Mutating a minibinder against a TetR/AcrR family regulator

The target was a TetR/AcrR family transcriptional regulator from Faecalibacterium.

Target sequence: MKQTAPSVSPMSNEARNSYVIGQITDALLGLLRSKPIEEVSISELCSAAGVGRASFYRNFASKEAVLQRQDEVLLRQWQKDYDAAKAQDEAAGREPVNLMVSLLLFYKEHRDFYTLVYRNDSRILLDTILKVCGLTPEDANAVAYAKAFIAYGIYGAVSEWIGRGMTESAEELAALMAQSQQPQA

Starting minibinder sequence: MKEFTRDQLEFMATGYAFHTRHILARIRRNPGNFSPEEVKRINDFLQAVRDFLAEEFEKVDAQ

Predicted structure:
């Protein structure tokens, strides 16, 4: 066993990969503030991140995958925080925060990132909403179509809200979506 | 078969209400663009989605 090697010496493989992923992510988000993702080459991204092309492709299949990975990281923490807060509220006899409101608050908390997602790859937003609706390849076709119908409605509202600058609060948007249908034929 | 949490069903019910309202409003605003047969198919589908959600809520409420 390597003894006395200080914790400040070479990083583990997991730590090195995490560092490289972070550098690439920060570099891409920085570039996207000035131009669309279509105008960012892999060479430019790697140069801005201070990494080689081999290191980029070891971690990502494409520059779009960088946005997807960052979204997944943020959503994992959101889900963990939501589940913990819900459990605490239930244990205390309080009504937990509505899931729709929680998701919209999360998007607003990370508005700089989700504005870039909206501009460059809005399917990332749809994929999250489909996942929350529980769409799986094992669903019977009719069930899958119902979930997709529901998810596209939510996606339409959320993407428009982000594109307009998130002017409504999370609670206001959730309430607008939840309004009951007027009696009609 | 995967069960839904109440939170997921409420999330989906919100989406259903919003999207359904939008579609019905579009039909109302454009009466010549939809045949009676198309309107029936749309309403049948919307009812099927409502029935799916109602059934799932009954399962969760029975727990």
């Amino acid at each position: 066993m390597k003894q006395t090697a200080p914790s400040v010496s070479p990083m583990s493989n997991e730590a090195r990969n995490s560092y490289v992923i972070g550098q690439i992510t920060d570099a891409l988000l920085g570039l996207l503030r000035s131009k669309p993702i279509e105008e960012v080459s892999i060479s430019e991204l790697c140069s801005a991140a201070g990494v080689g092309r081999a290191s980029f492709y070891r971690n990502f299949a494409s520059k779009e995958a960088v946005l997807q990975r960052q979204d997944e990281v943020l959503l994992r923490q959101w889900q963990k925080d939501y589940d913990a807060a819900k459990a605490q509220d239930e244990a205390a006899g309080r009504e937990p925060v509505n899931l729709m409101v929680s998701l919209l608050l999360f998007y607003k908390e990370h508005r700089d990132f989700y504005t870039l997602v909206y501009r460059n790859d809005s399917r990332i937003l749809l994929d999250t909403i489909l996942k929350v609706c529980g769409l799986t390849p094992e669903d019977a076709n009719a069930v899958a179509y119902a979930k997709a119908f529901i998810a596209y409605g939510i996606y339409g509202a959320v993407s428009e809200w982000i594109g307009r600058g998130m002017t409504e609060s999370a609670e206001e948007l959730a309430a607008l979506m939840a309004q009951s249908q007027q009696p009609q034929a | 078969m995967k069960e839904f949490t109440r939170d997921q069903l409420e999330f989906m019910a919100t989406g259903y209400a919003f999207h359904t309202r939008h579609i019905l409003a579009r039909i109302r605003r454009n009466p010549g663009n939809f045949s009676p047969e198309e309107v029936k198919r749309i309403n049948d589908f919307l009812q099927a989605v409502r029935d799916f959600l109602a059934e799932e809520f009954e399962k969760v409420d029975a727990q």

All structures here were computed rather than measured, as was every verdict on whether a mutation strengthened binding, weakened it or left it alone.

The first candidate carried H19Y, in the binder's first helix. In the starting design, which served as the baseline, H19 hydrogen-bonded to the backbone of target residues F149 and G153 and lay against both of them and Y152. Predicted binding was far weaker, and the mutation was dropped. The candidate could not be placed on the target with confidence, so there were no new contacts to read. Histidine has two ring nitrogens available for hydrogen bonding, and the longer tyrosine probably could not reproduce their geometry.

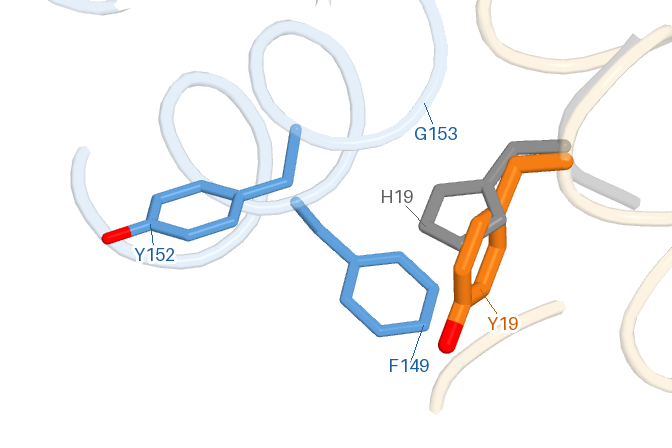
H19Y beside target residues F149, Y152 and G153, with the old side chain in gray, the new one in orange and the target's residues in blue. The close-ups each come from a single predicted structure, whose polar contacts are dashed; only those that persist from model to model count as bonds in the text.

Next came T14A, which shortened a first-helix threonine that touched the target's M100, M177 and A178. Predicted binding was essentially unchanged, and the baseline kept its threonine. The alanine still reached M177 and A178 but lost M100, suggesting that neither that contact nor the threonine hydroxyl contributed much.

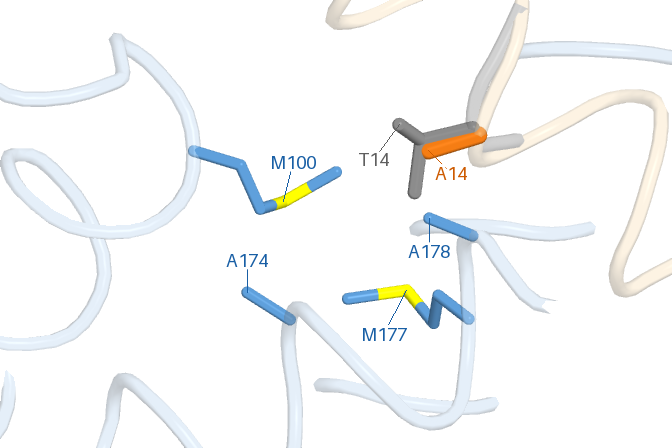
T14A with target residues M100, A174, M177 and A178.

N43H changed a residue in the binder's second helix that had no consistent contact with the target. It made no appreciable difference to predicted binding and was not adopted. The histidine did not engage the target either, as might be expected for a position outside the interface.

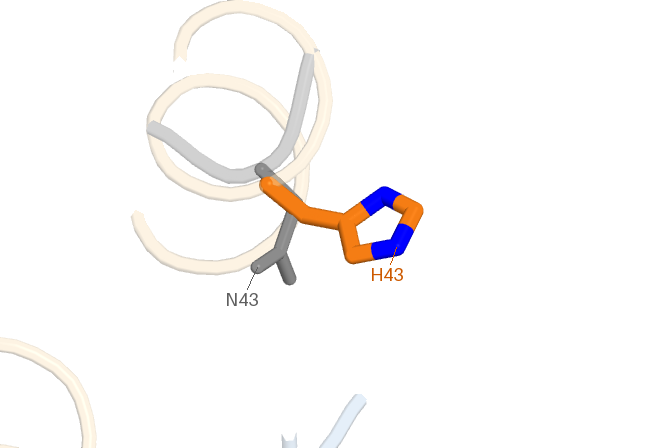
N43H, with no target residue near enough to be drawn.

A17F and F45M were tried together. On the first helix, A17 only grazed the target's M177, A178 and Q179, while on the second, F45 rested against the target's F149. The pair was predicted to impair binding severely and was discarded. No reliable bound structure emerged. A phenylalanine may have been too bulky for position 17, or methionine may have been a poor substitute for an aromatic ring beside F149, but the two effects could not be separated.

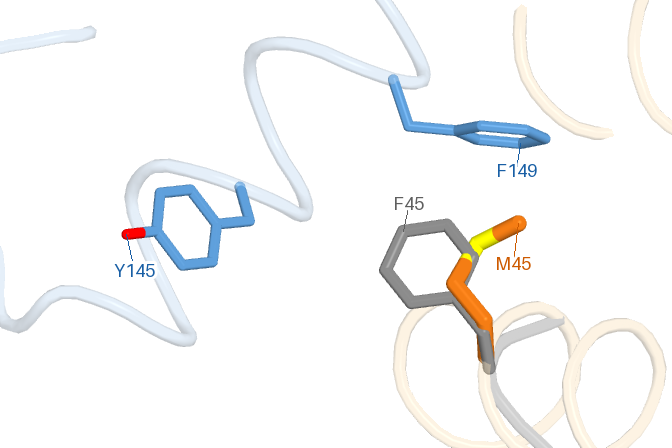
F45M, one of the two mutations, with target residues Y145 and F149.

Q8I replaced a first-helix glutamine that hydrogen-bonded to the backbone of the target's V132. Predicted binding was stronger, and this candidate became the baseline. The isoleucine gave up the hydrogen bond and made only light contact with the target's L99 and V132. Elsewhere, binder F52 gained a contact with target A146, and binder D7 lost one with target L99. A nonpolar side chain may suit these greasy neighbours better than an amide, which must shed water to bind, though such light contacts did not fully explain the gain.

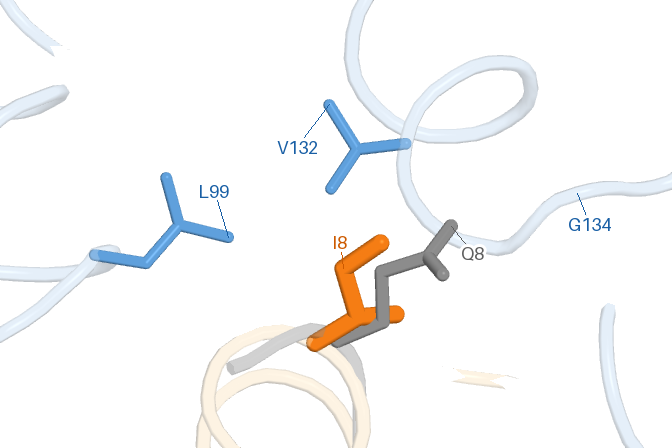
Q8I with target residues L99, V132 and G134.

With I8 in place, L24M altered a first-helix leucine that just brushed the target's P183. The mutation was predicted to impair binding, so the leucine stayed. Methionine found no lasting contact with the target. So little contact was lost that the interface offered no clear explanation.

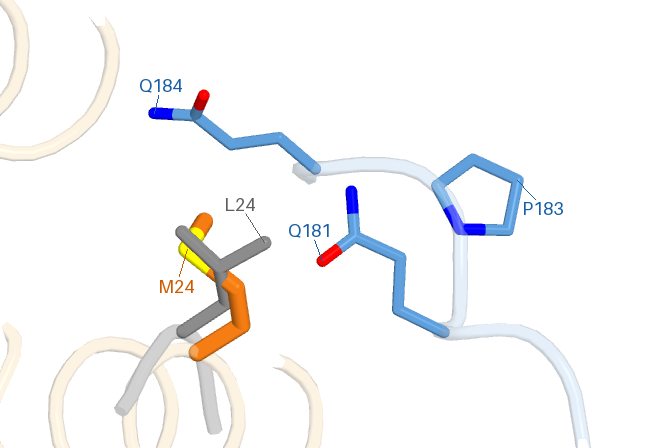
L24M with target residues Q181, P183 and Q184.

H19N put a small amide in place of the binder histidine that bonded to the backbone of target F149 and G153. Predicted binding fell sharply, and the baseline stood. The modelled complex was too uncertain to interpret. Asparagine can mimic one of histidine's ring nitrogens, but it probably could not supply both hydrogen bonds or fill the same space.

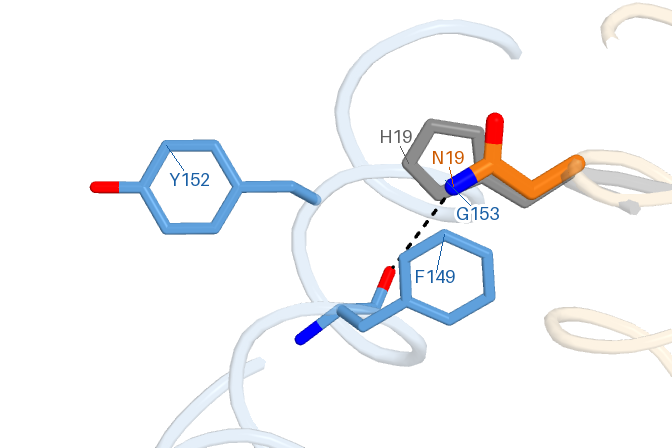
H19N with target residues F149, Y152 and G153.

H19Q placed a longer amide at the same site, where histidine touched the target's F149, Y152 and G153. This candidate had weaker predicted binding and was set aside. Glutamine kept the hydrogen bond to F149 and still lay against F149 and G153, but the bond to G153 and the contact with Y152 disappeared. Binder Y16 also lost its contact with F149. Glutamine seemed able to do only part of the histidine's job.

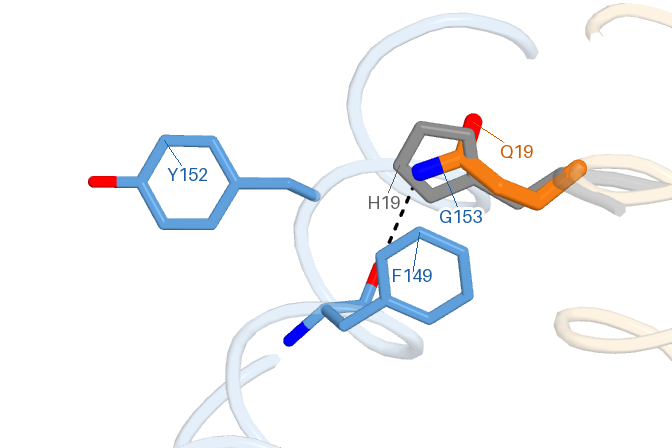
H19Q with target residues F149, Y152 and G153.

In the second helix, V49E swapped a valine that sat against the target's A146, F149 and I150 for glutamate. Binding was predicted to be much weaker, and the valine was retained. The glutamate touched A146 and F149 but not I150. In addition, binder H19 lost contact with target Y152, and binder R21 with target Q181. The likely cost was that of pressing a charge against a hydrophobic patch, where a carboxylate loses its surrounding water and gets little in return.

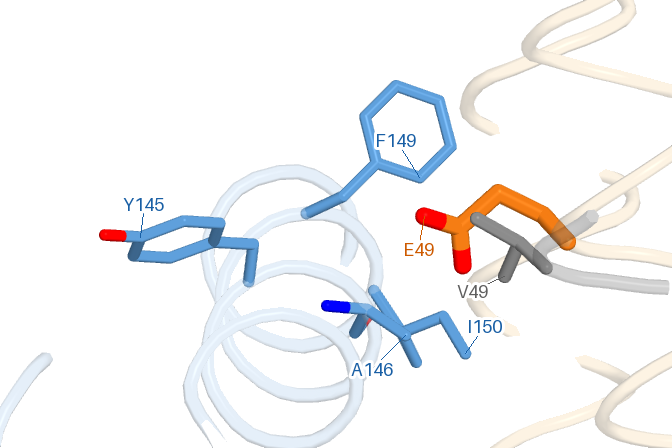
V49E with target residues Y145, A146, F149 and I150.

H19Y then came up again, now on the baseline containing I8, where the histidine still bonded to the backbone of target F149 and G153. It was predicted to impair binding greatly and was not kept. This time there was a structure to examine. Tyrosine leaned on F149 and G153 but made neither hydrogen bond and missed Y152, and the backbone hydrogen bond between binder F18 and target M177 was gone too. The larger ring may have nudged this stretch of helix out of position.

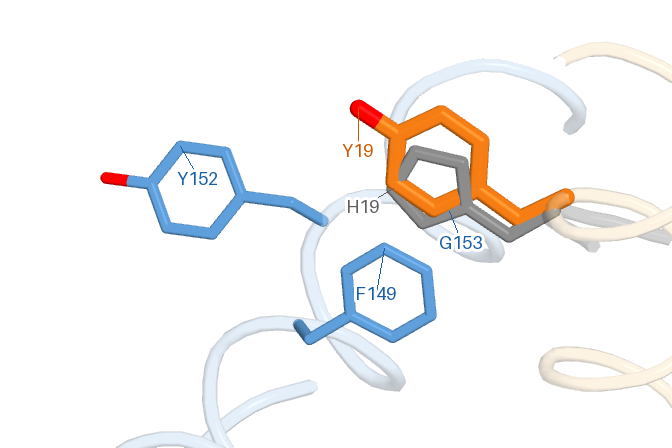
H19Y on the I8 baseline, with target residues F149, Y152 and G153.

F11L changed a first-helix phenylalanine that was nestled among the target's L99, M100, L103, I129, V132, C133 and I154. Predicted binding was far weaker, leaving the baseline as it was. No trustworthy binding arrangement was found for the candidate. Leucine is hydrophobic too, but it is smaller and lacks the flat ring, so it probably could not fill this broad pocket.

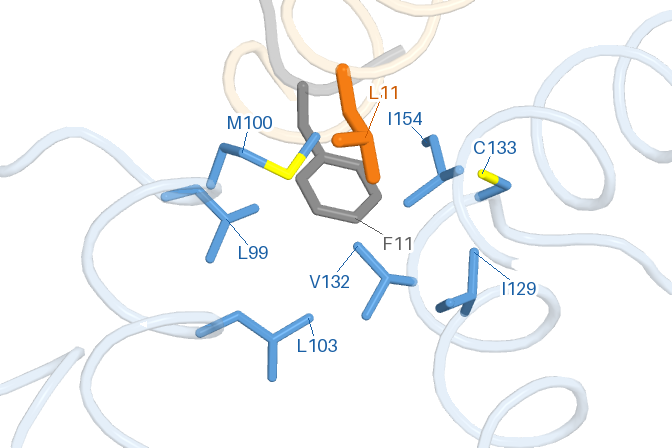
F11L, laid onto the earlier design's pose, among target residues L99, M100, L103, I129, V132, C133 and I154.

Y16V removed another first-helix ring, one that lay against the target's F149. The result was a large drop in predicted binding, and the tyrosine stayed. The candidate's position on the target was uncertain, so the cause could only be inferred. Valine may have been too short to reach F149, and its branching next to the backbone also tends to be unfavorable in a helix.

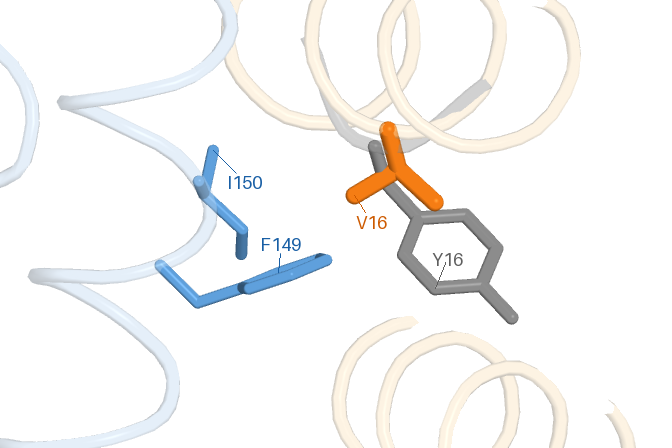
Y16V with target residues F149 and I150.

L46A trimmed a second-helix leucine that also touched the target's F149. This mutation was predicted to weaken binding greatly and was rejected. The alanine had no consistent target contact, although binder T20 now met F149 and binder F45 met target Y145. Those additions hinted that the interface had shifted around a gap without making up for the missing bulk.

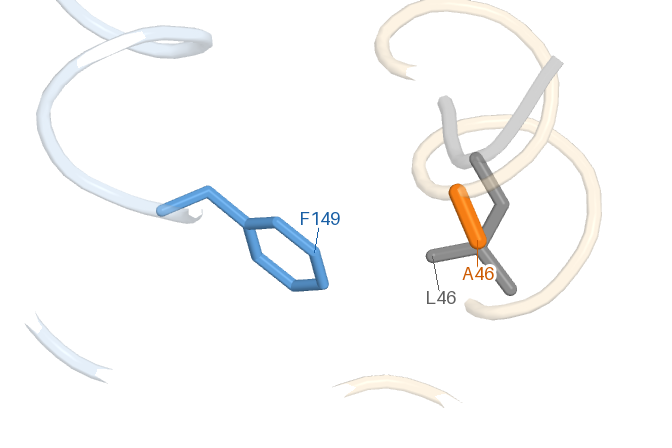
L46A with target residue F149.

The next candidate combined F11M and R21K, both in the first helix. F11 filled the target's hydrophobic pocket, while R21 hydrogen-bonded to the backbone of target L176 and Q179 and lay alongside Q179 and Q181. Predicted binding was much weaker, and neither mutation was carried forward. Methionine reached only L99, M100 and I154 in the pocket, and lysine merely skimmed the arginine's former partners, with no hydrogen bonds. Binder D7 regained its contact with target L99. A less completely filled pocket, the loss of arginine's multiple hydrogen-bond donors, or both could have been responsible.

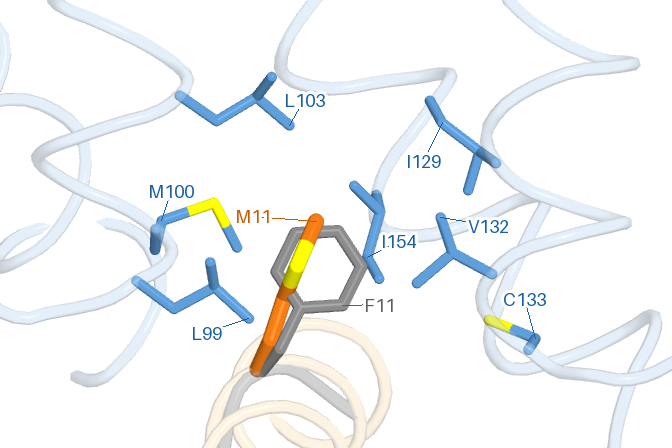
F11M, one of the two mutations, with target residues L99, M100, L103, I129, V132, C133 and I154.

N43H returned, this time on the baseline containing I8, where the second-helix asparagine still made no regular contact with the target. It was predicted to improve binding, and the design with Q8I and N43H became the baseline. The histidine formed no stable target contact either. The contacts therefore explained neither the gain nor why the same mutation had been neutral in the starting design.

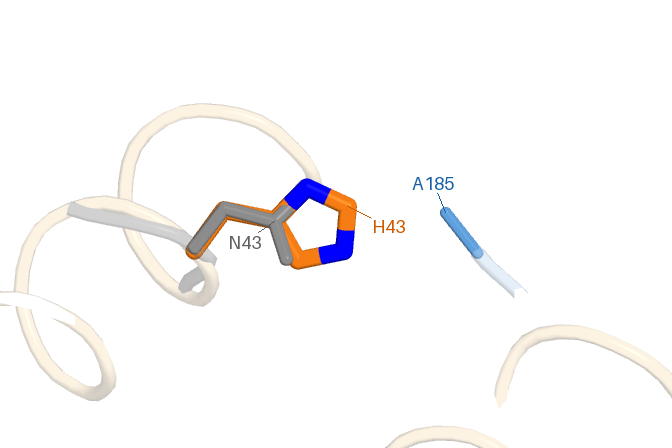
N43H with target residue A185.

T14A was then paired with F52W. Binder T14 touched the target's M100, M177 and A178, and F52, on the second helix, rested on the target's V143, A146 and K147. Predicted binding grew stronger, and both mutations joined the baseline. Alanine again kept M177 and A178 while losing M100, tryptophan met the same residues as the phenylalanine had, and binder V49 lost contact with target F149. The larger ring may have covered its patch more fully. T14A had been neutral alone, but on a different baseline, so the gain could be credited only to the pair.

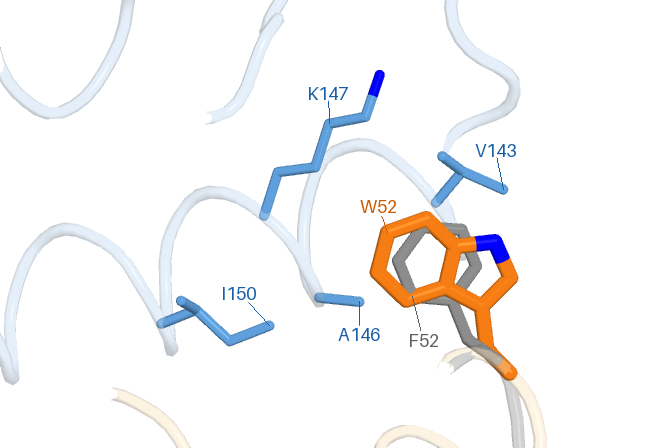
F52W, one of the two mutations, with target residues V143, A146, K147 and I150.

On this updated baseline, H19N once more replaced the histidine that bonded to the backbone of target F149 and G153 and touched Y152. Predicted binding was weaker, and the histidine remained. Like glutamine before it, asparagine kept the hydrogen bond to F149 and contact with F149 and G153, but lacked the bond to G153 and the contact with Y152. This supported the idea that an amide replaces only part of what the ring provides.

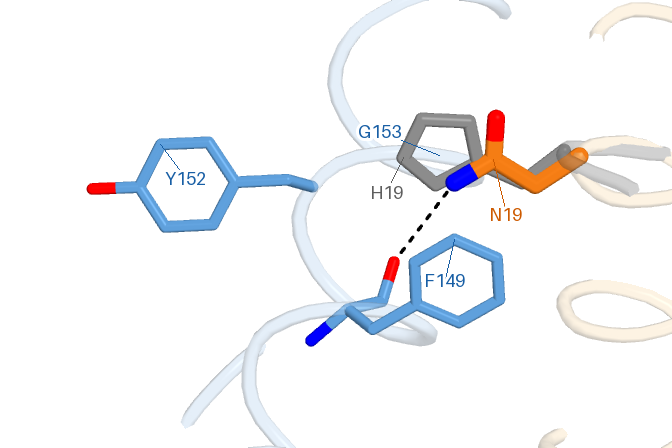
H19N on the updated baseline, with target residues F149, Y152 and G153.

L46I exchanged the second-helix leucine lying against the target's F149 for its isomer. Predicted binding held about level, and the baseline kept leucine. Isoleucine made only glancing contact with F149, while binder V49 regained its own contact with that ring. Set beside L46A, this suggested that position 46 needed hydrophobic bulk but could tolerate a different shape.

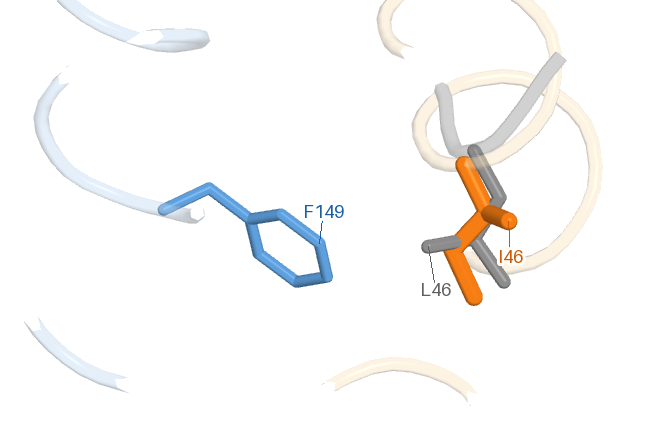
L46I with target residue F149.

The best design overall carried Q8I, T14A, N43H and F52W. Its predicted binding was far stronger than that of the starting design, and its interface was modelled with confidence.

Final minibinder sequence: MKEFTRDILEFMAAGYAFHTRHILARIRRNPGNFSPEEVKRIHDFLQAVRDWLAEEFEKVDAQ

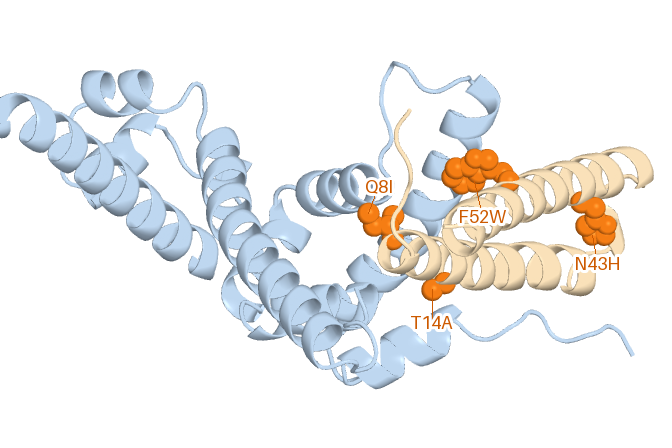
The whole final complex, with the target in pale blue, the binder in pale orange and the side chains that differ from the start as orange spheres.

Taken together, the predictions favored a binder with two anchors on its first helix. One was phenylalanine at position 11, filling the target pocket lined by L99, M100, L103, I129, V132, C133 and I154. The other was histidine at position 19, hydrogen-bonding to the backbone of target F149 and G153. They also favored large side chains around the F149 ring, with tyrosine at binder position 16 and leucine or isoleucine at 46, along with a nonpolar residue at 49 against target A146 and I150.

The final model retained several other polar links: binder D7 to target Y82 and K86, the backbone of binder F18 to that of target M177, and binder R21 to the backbone of target L176, M177 and Q179. None of those binder residues was mutated alone, so their individual worth remained unknown. Predicted gains came away from the anchors, from isoleucine at 8, from alanine at 14 together with tryptophan at 52, and, for unclear reasons and only once I8 was present, from histidine at 43.

The predictions argued against leucine at binder position 11, tyrosine or an amide at 19, valine at 16, alanine at 46, a negative charge at 49 and methionine at 24, as well as the pairs A17F with F45M and F11M with R21K. On this target, they favored keeping the pocket filled, the histidine's hydrogen bonds intact and the surface around F149 covered with hydrophobic side chains.